# Minibinder design against a Geomonas VOC family protein

The target was a VOC family protein from Geomonas.

Target sequence: MISRIDHLNIVVRDLEAATAFFALLGFTPGISSALDTGFLEKLTGVRCAGGRFTALHHPGSDLSIELLQFDAGGDPDAGVGIANRIGMRHLAFAVTDIDAEVARLRGHGVQFIGEVQVWQKTGKKLIYFHGPEGILLELAQYPNQ

Starting binder: SREQKRLLREMLALQTEMEEPARRGDKGGIAAISRRVIAIWGRLDAHNQEKAAAAIYQVHASPDKEQAVRNFKEVLRELLAQ

Predicted starting complex, target first:
């Protein structure tokens, strides 16, 4: 029986740069380790030279982000940030003041897609933006917050 | 706290060490020092973590690495003065 959603893994080419990006979103590093070739190959089913990971935590959730860097660099995906690609697409973060958060993150050079949108059915405000490797992320503000 | 100030001084020393790789655009050297900085940053309290987060990010994201390092040192000095 599944007891909880444990983590989301994001493969990156620069573990330290990605950790610093998520620091802007209030994530802090937890456990980190190297992963030897034999273990990582058995775990993933692909040939690799090993890797390193860092768990990232946010006080608002028990779900962690797990950043993974393959020592050989991984397999890049030019479509990783394209919103209509089939598969896992984006992670959303809830905020209490989306306009302030967008302004703050833009001030740090974070790239957003267009302007904040309002979903008329519920009043949810949302905007997409790009993270490490060009991955698709979302800020969401719900009307009852 | 005395422990928090000790950690901040260690980060400041690492930013001084970062100056040469930043000047040369040495991504490997920047990454190596950044691993040590992030490990210390994870041991800071919530206030110091929050105040340093943008400066840590800019060392990686800014096209002017030397200015980003200089700015981070200023943030650390301000935190040490509190």
């Amino acid at each position: 029986m599944i007891s909880r959603i444990d983590h989301l893994n994001i493969v990156v080419r620069d573990l330290e740069a990605a950790t610093a990006f998520f620091a802007l979103l209030g994530f802090t590093p937890g456990i980190s380790s190297a992963l030897d070739t034999g273990f990582l190959e058995k775990l993933t089913g692909v040939r690799c030279a090993g890797g390193r990971f860092t768990a990232l935590h946010h006080p608002g959730s028990d779900l962690s982000i797990e950043l993974l860097q393959f020592d050989a660099g991984g397999d890049p995906d030019a479509g990783v940030g394209i919103a209509n690609r089939i598969g896992m697409r984006h992670l959303a973060f809830a905020v209490t003041d989306i306009d302030a958060e967008v302004a703050r993150l833009r001030g740090h050079g974070v790239q957003f897609i267009g302007e904040v949108q309002v979903w008329q059915k519920t009043g949810k405000k949302l905007i997409y933006f790009h993270g490490p490797e060009g991955i698709l992320l979302e800020l969401a503000q719900y009307p009852n917050q | 706290s005395r422990e928090q100030k000790r950690l901040l001084r260690e980060m400041l020393a690492l930013q001084t060490e970062m100056e040469e790789p930043a000047r040369r655009g040495d991504k490997g050297g920047i990454a190596a020092i950044s691993r040590r900085v992030i490990a210390i940053w994870g041991r800071l309290d919530a206030h110091n973590q929050e105040k340093a987060a943008a400066a840590i990010y800019q060392v990686h994201a800014s096209p002017d690495k030397e200015q980003a390092v200089r700015n981070f040192k200023e943030v650390l000095r301000e935190l040490l003065a509190q």

Every structure and binding outcome here was computed, and none was measured experimentally.

## Round 1: I38G

I38, on the binder's second helix, lay against target E16, T19 and P29. Replacing it with glycine gave a predicted loss, and the binder could not be placed reliably. Glycine probably left a gap at the interface and loosened the helix.

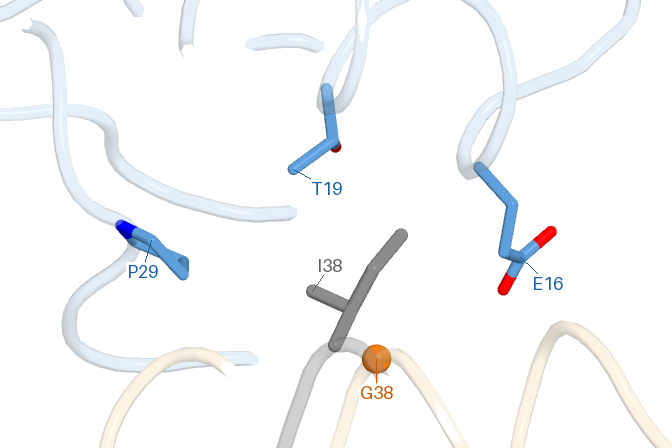
I38G beside target E16, T19 and P29, with the old side chain gray, the new one orange and target residues blue. These views use one predicted model apiece and draw its polar contacts as dashes; only those that persist from model to model count as bonds in the text.

## Round 2: R35Q/A54E

Binder R35 formed a salt bridge with target E16, though it also sat near the like-charged target R52. A54, on the binder's third helix, touched target H108. The predicted effect was strongly negative, leaving no dependable model of the complex. Losing the bridge or crowding a charged group into alanine's space could each explain it.

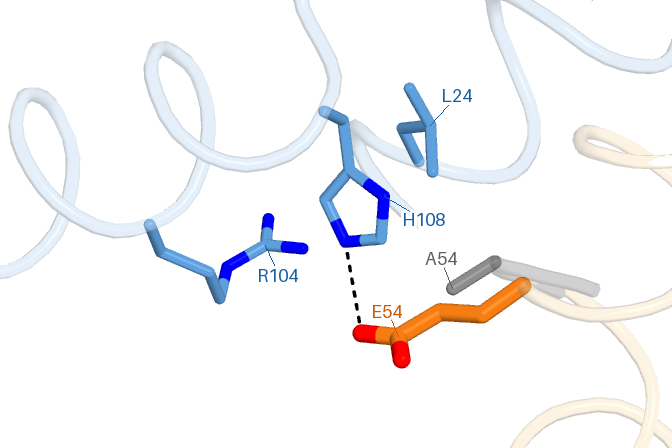
A54E with target L24, R104 and H108.

## Round 3: D45T

D45, in a binder loop, had no lasting contact with the target. The modelled interaction stayed about the same, and the parent was kept. Threonine made no steady contact either, which probably explains the indifference.

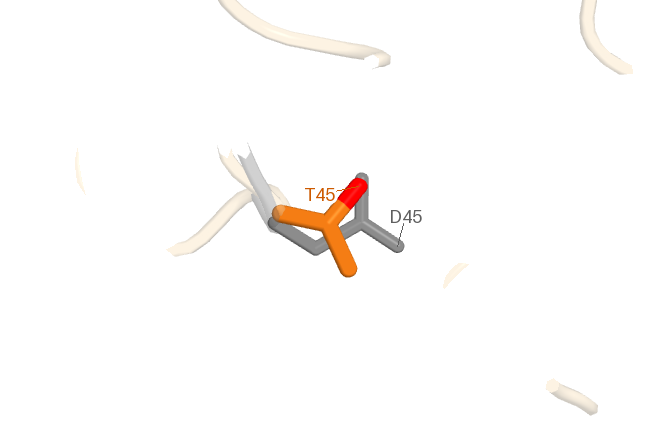
D45T, with no target residue near enough to draw.

## Round 4: H60N

H60, on the binder's third helix, rested against target E16, A17 and A20. With asparagine, the modelled interaction got weaker and the binder's placement became uncertain. A small amide may have covered this helical surface less well than the ring.

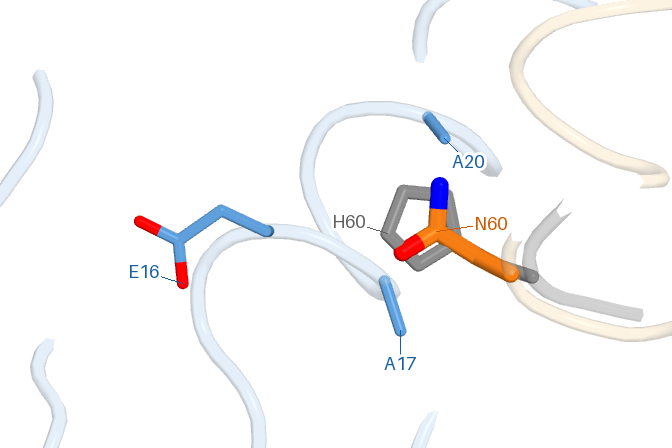
H60N with target E16, A17 and A20.

## Round 5: Q58H

Q58, on the binder's third helix, hydrogen-bonded to the backbone of target H108. The replacement brought a predicted gain and joined the parent. H58 both hydrogen-bonded to H108 and lay against it, so the ring probably helped by adding contact surface to a polar interaction.

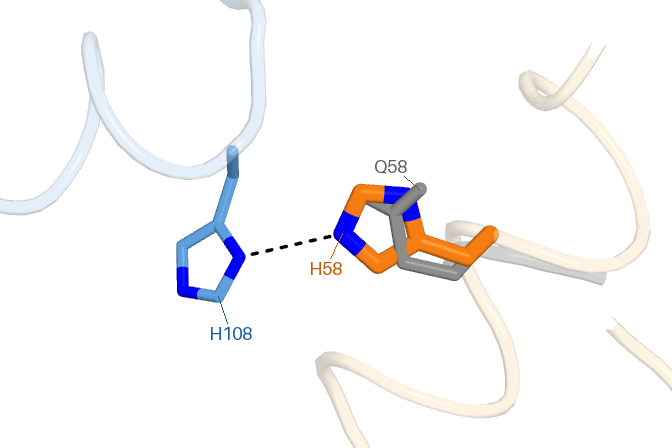
Q58H with target H108.

## Round 6: W41F

W41, on the binder's second helix, covered target A23, T28 and P29. The predicted effect was positive, and F41 was carried forward. Phenylalanine kept A23 and P29 but left T28, which now hydrogen-bonded to binder Q49. The smaller ring may have preserved the useful nonpolar contact while making room for that bond.

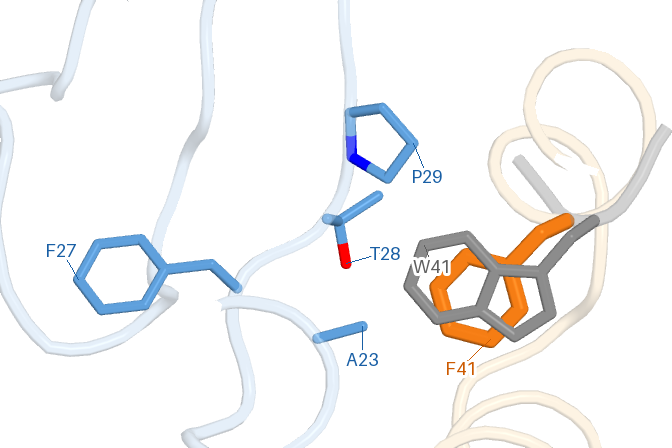
W41F with target A23, F27, T28 and P29.

## Round 7: S34H

S34, on the binder's second helix, touched target E16. Histidine produced a predicted loss. It touched the same residue and gained no other partner, so the contacts did not explain the result.

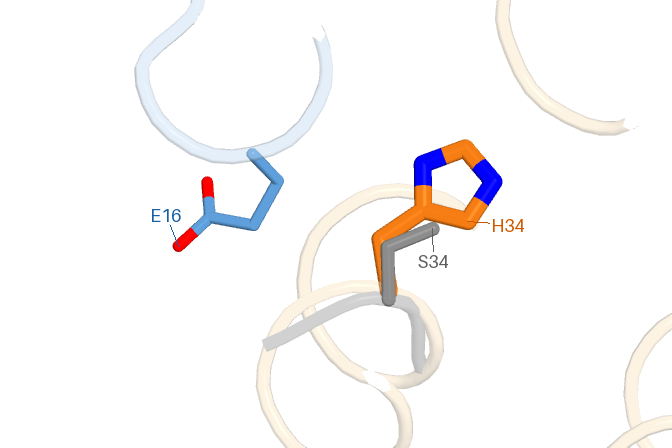
S34H with target E16.

## Round 8: Q49H

Q49, on the binder's third helix, supplied the hydrogen bond to target T28. The modelled interaction became weaker, although H49 lay against target A23 and T28 and hydrogen-bonded to the backbone of target F27. The ring may have fitted awkwardly, but the contacts offered no clear reason.

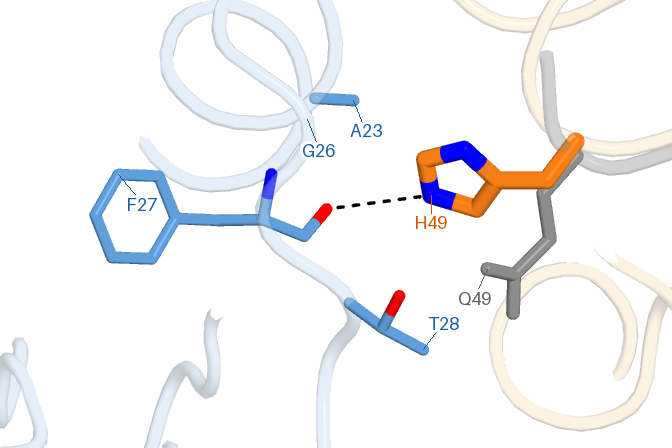
Q49H with target A23, G26, F27 and T28.

## Round 9: Q49L/A61T

This round again replaced binder Q49, the partner of target T28, along with A61, which had no steady target contact from the same helix. The pair gave a predicted gain, and both entered the parent.

L49 only grazed target A23, and T61 found no partner. However, binder E50 gained a salt bridge to target R104 and hydrogen-bonded and nestled against target H108. Binder F41 left target P29, and binder Y57 left target A20 and L24. The binder seemed to have shifted toward R104 and H108, a plausible source of the gain, though neither replacement was tested alone.

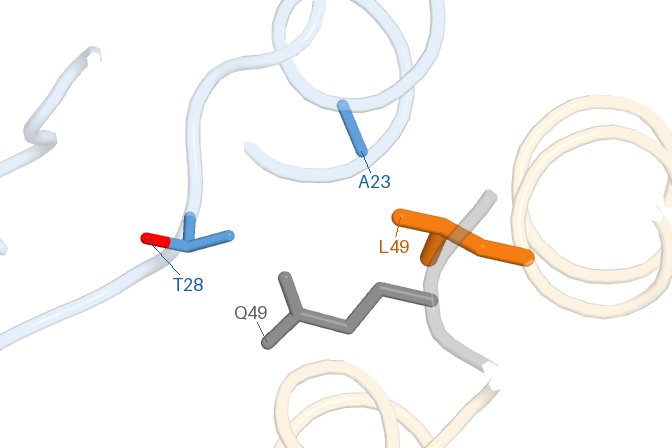
Q49L with target A23 and T28.

## Round 10: A54T/Y57G

On the binder's third helix, A54 touched target H108 and Y57 lay against target A17 and F21. A large predicted loss followed, with no trustworthy placement. Glycine removed an aromatic contact and threonine added a branch close to the target, so either could have been responsible.

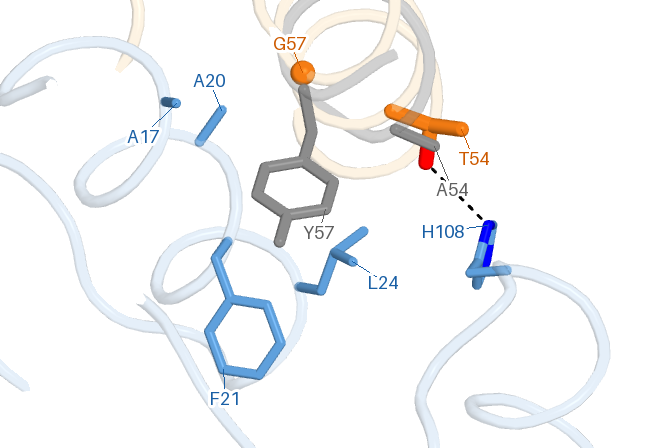
A54T/Y57G with target A17, A20, F21, L24 and H108.

## Round 11: E50F/A53G

Binder E50 engaged target R104 and H108, while A53, a turn further along, touched target A23 and L24. The modelled interaction got much weaker, and the complex could not be modelled with confidence. Phenylalanine could not replace the salt bridge, and glycine removed a methyl contact. Both may have mattered.

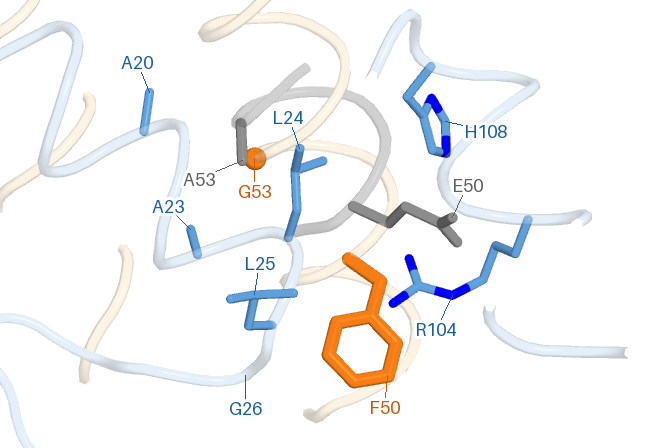
E50F/A53G with target A20, A23, L24, R104 and H108.

## Round 12: K51M

K51, on the binder's third helix, made no persistent target contact. The predicted effect of methionine was sharply negative. M51 merely brushed target H108. Binder F41 and L49 gained nonpolar contacts, while binder A53 lost target L24 and binder H60 lost target D14. These shifts did not readily explain so large a change.

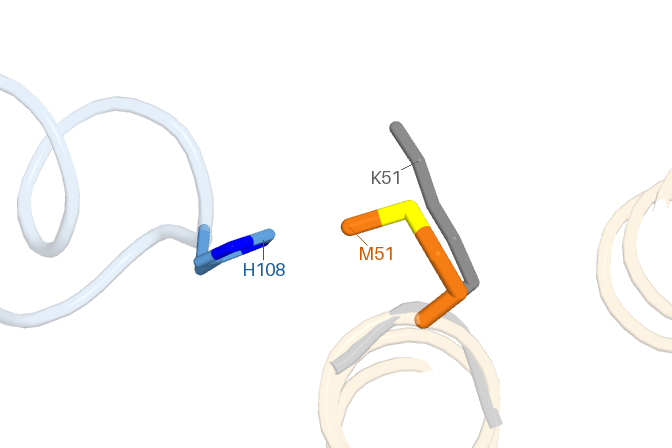
K51M with target H108.

## Round 13: L49F/A53I

Binder L49 was only just in reach of target A23, and binder A53 sat against target A23 and L24. Enlarging both led to a large predicted loss and no reliable binding position. Isoleucine may have pushed the helices apart, although crowding by phenylalanine was also possible.

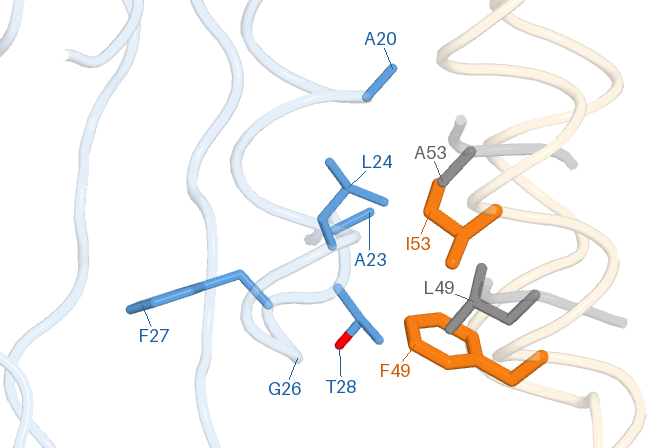
L49F/A53I with target A20, A23, L24, F27 and T28.

## Round 14: E50M

Binder E50, the partner of target R104 and H108, was now replaced alone. The modelled interaction became far weaker. M50 lay against target L24 instead, and the salt bridge from binder R35 to target E16 vanished too, despite new nonpolar contacts from binder I38 and F41. The carboxylate had probably helped to hold the whole binder in register.

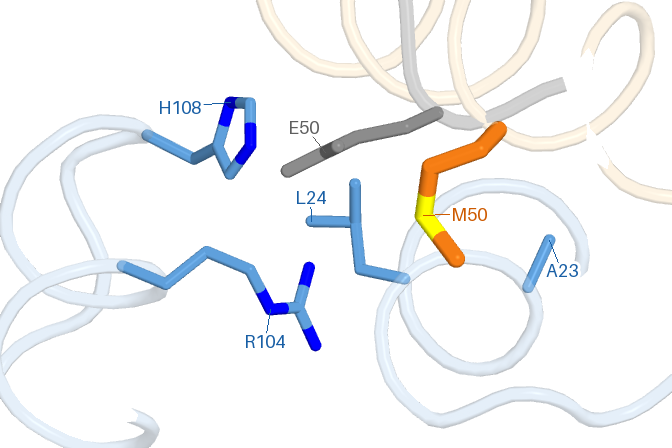
E50M with target A23, L24, R104 and H108.

## Round 15: L49Q/Y57F

Binder L49, which grazed target A23, reverted to glutamine, and binder Y57, against target A17 and F21, lost its hydroxyl. The result was a large predicted loss.

Q49 regained its hydrogen bond to target T28, F57 touched target A20, F21, L24 and H108, and binder H58 engaged H108 again. Binder E50, however, lost both R104 and H108. This resembled the arrangement before round 9 and suggested that E50's contacts were worth more than those recovered, though the two replacements could not be separated.

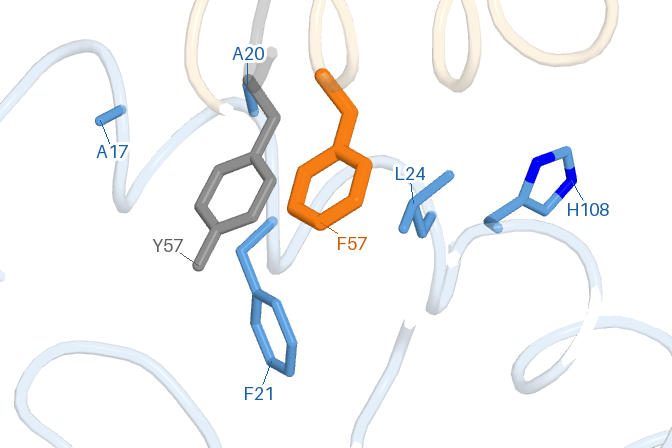
Y57F with target A17, A20, F21, L24 and H108.

## Round 16: E50D/N71D

Binder E50 bridged to target R104 and hydrogen-bonded to target H108, whereas N71, on the binder's fourth helix, had no steady target contact. Together the replacements made the modelled interaction stronger, and both were carried forward.

D50 kept the bridge and hydrogen bond and lay against both partners, while D71 found none. Binder F41 gained target A20, and binder A53 and H60 lost target A23 and E16, respectively. The shorter acid may have fitted more snugly, but a contribution from D71 could not be excluded.

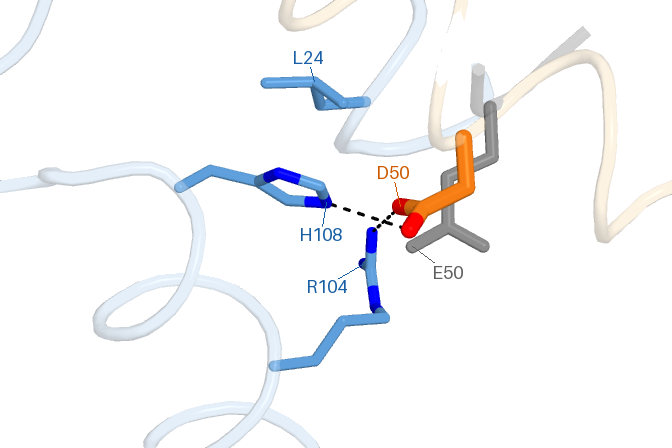
E50D with target L24, R104 and H108.

## Round 17: I38V/D50L

Binder I38 touched target E16 and T19, and binder D50 held target R104 and H108. The predicted effect was heavily negative. V38 retained only E16, L50 settled against target L24, and binder R35 lost its bridge to E16 and moved against target R52. The resemblance to E50M suggested that losing the acid was costly, though the shorter valine may have added to it.

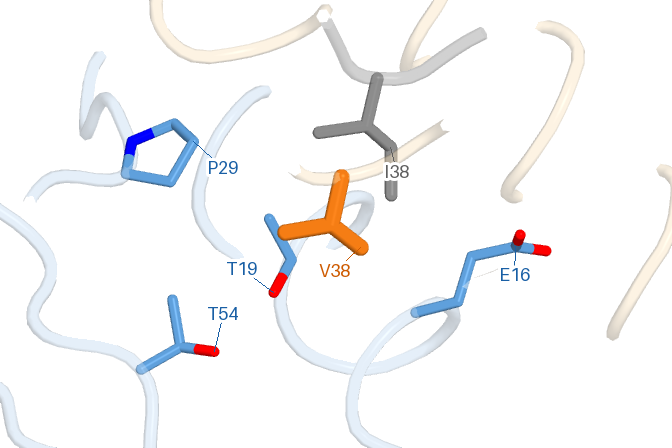
I38V with target E16, T19, P29 and T54.

## Round 18: A53R/I56V

On the binder's third helix, A53 touched target L24 and I56 touched target A20. The pair caused a large predicted loss, and no convincing complex emerged. Arginine was probably too bulky here and brought a positive charge near target R104, but valine's shorter reach was not tested separately.

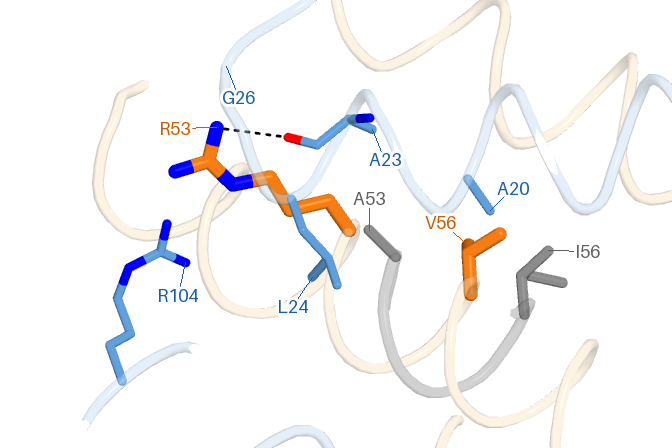
A53R/I56V with target A20, A23, L24 and R104.

## Round 19: I56L

Binder I56, against target A20, was replaced alone. The predicted effect was about neutral, and the parent stayed. L56 kept the A20 contact, suggesting that either nonpolar side chain of this size could serve.

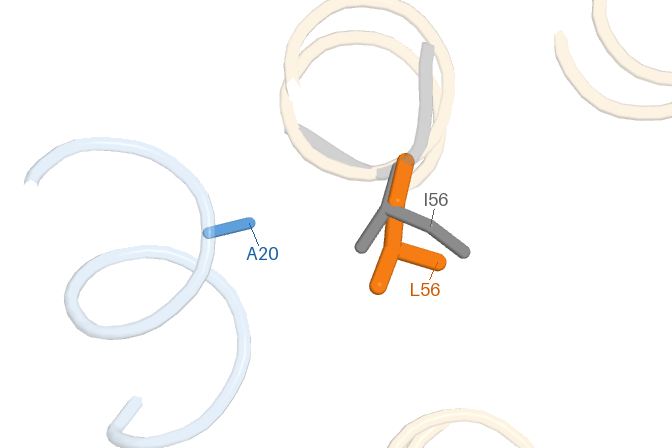
I56L with target A20.

## The final design

The best design came from round 16 and carried W41F/Q49L/E50D/Q58H/A61T/N71D. Its interface was modelled with confidence, and its predicted gain over the start was large.

Final binder: SREQKRLLREMLALQTEMEEPARRGDKGGIAAISRRVIAIFGRLDAHNLDKAAAAIYHVHTSPDKEQAVRDFKEVLRELLAQ

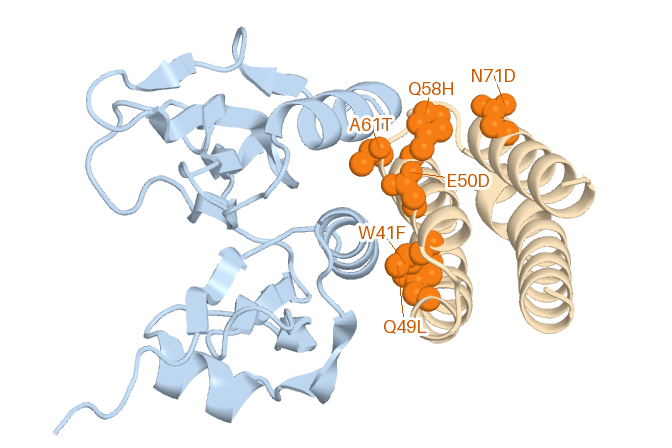
The final complex, with the target pale blue, the binder pale orange and side chains that differ from the start as orange spheres.

## What the predictions favored

The predictions favored nonpolar cover for the target helix bearing A17, A20, F21, A23 and L24, flanked by salt bridges. The clearest preference was for an acid at binder position 50, facing target R104 and H108. Every variant with a nonpolar residue there showed a large predicted loss. On the other flank, binder R35 paired with target E16, although its value was never isolated.

Between them, the favored binder had isoleucine at 38 against target E16 and T19, phenylalanine rather than tryptophan at 41 over A20 and A23, isoleucine or leucine at 56 over A20, and tyrosine at 57 against A17 and F21. Binder H60, preferred to asparagine, ended up touching target A17 and hydrogen-bonding to target D14. Alanine appeared to suit binder positions 53 and 54, close to target L24, though all alternatives came in paired replacements. Binder H58 brought a predicted gain when introduced, but it had no steady contact in the final model.

The predictions argued against glycine at the interface, histidine at binder positions 34 and 49, methionine in place of binder K51, and contacts with target T28 gained at the expense of the acid's hold on R104 and H108.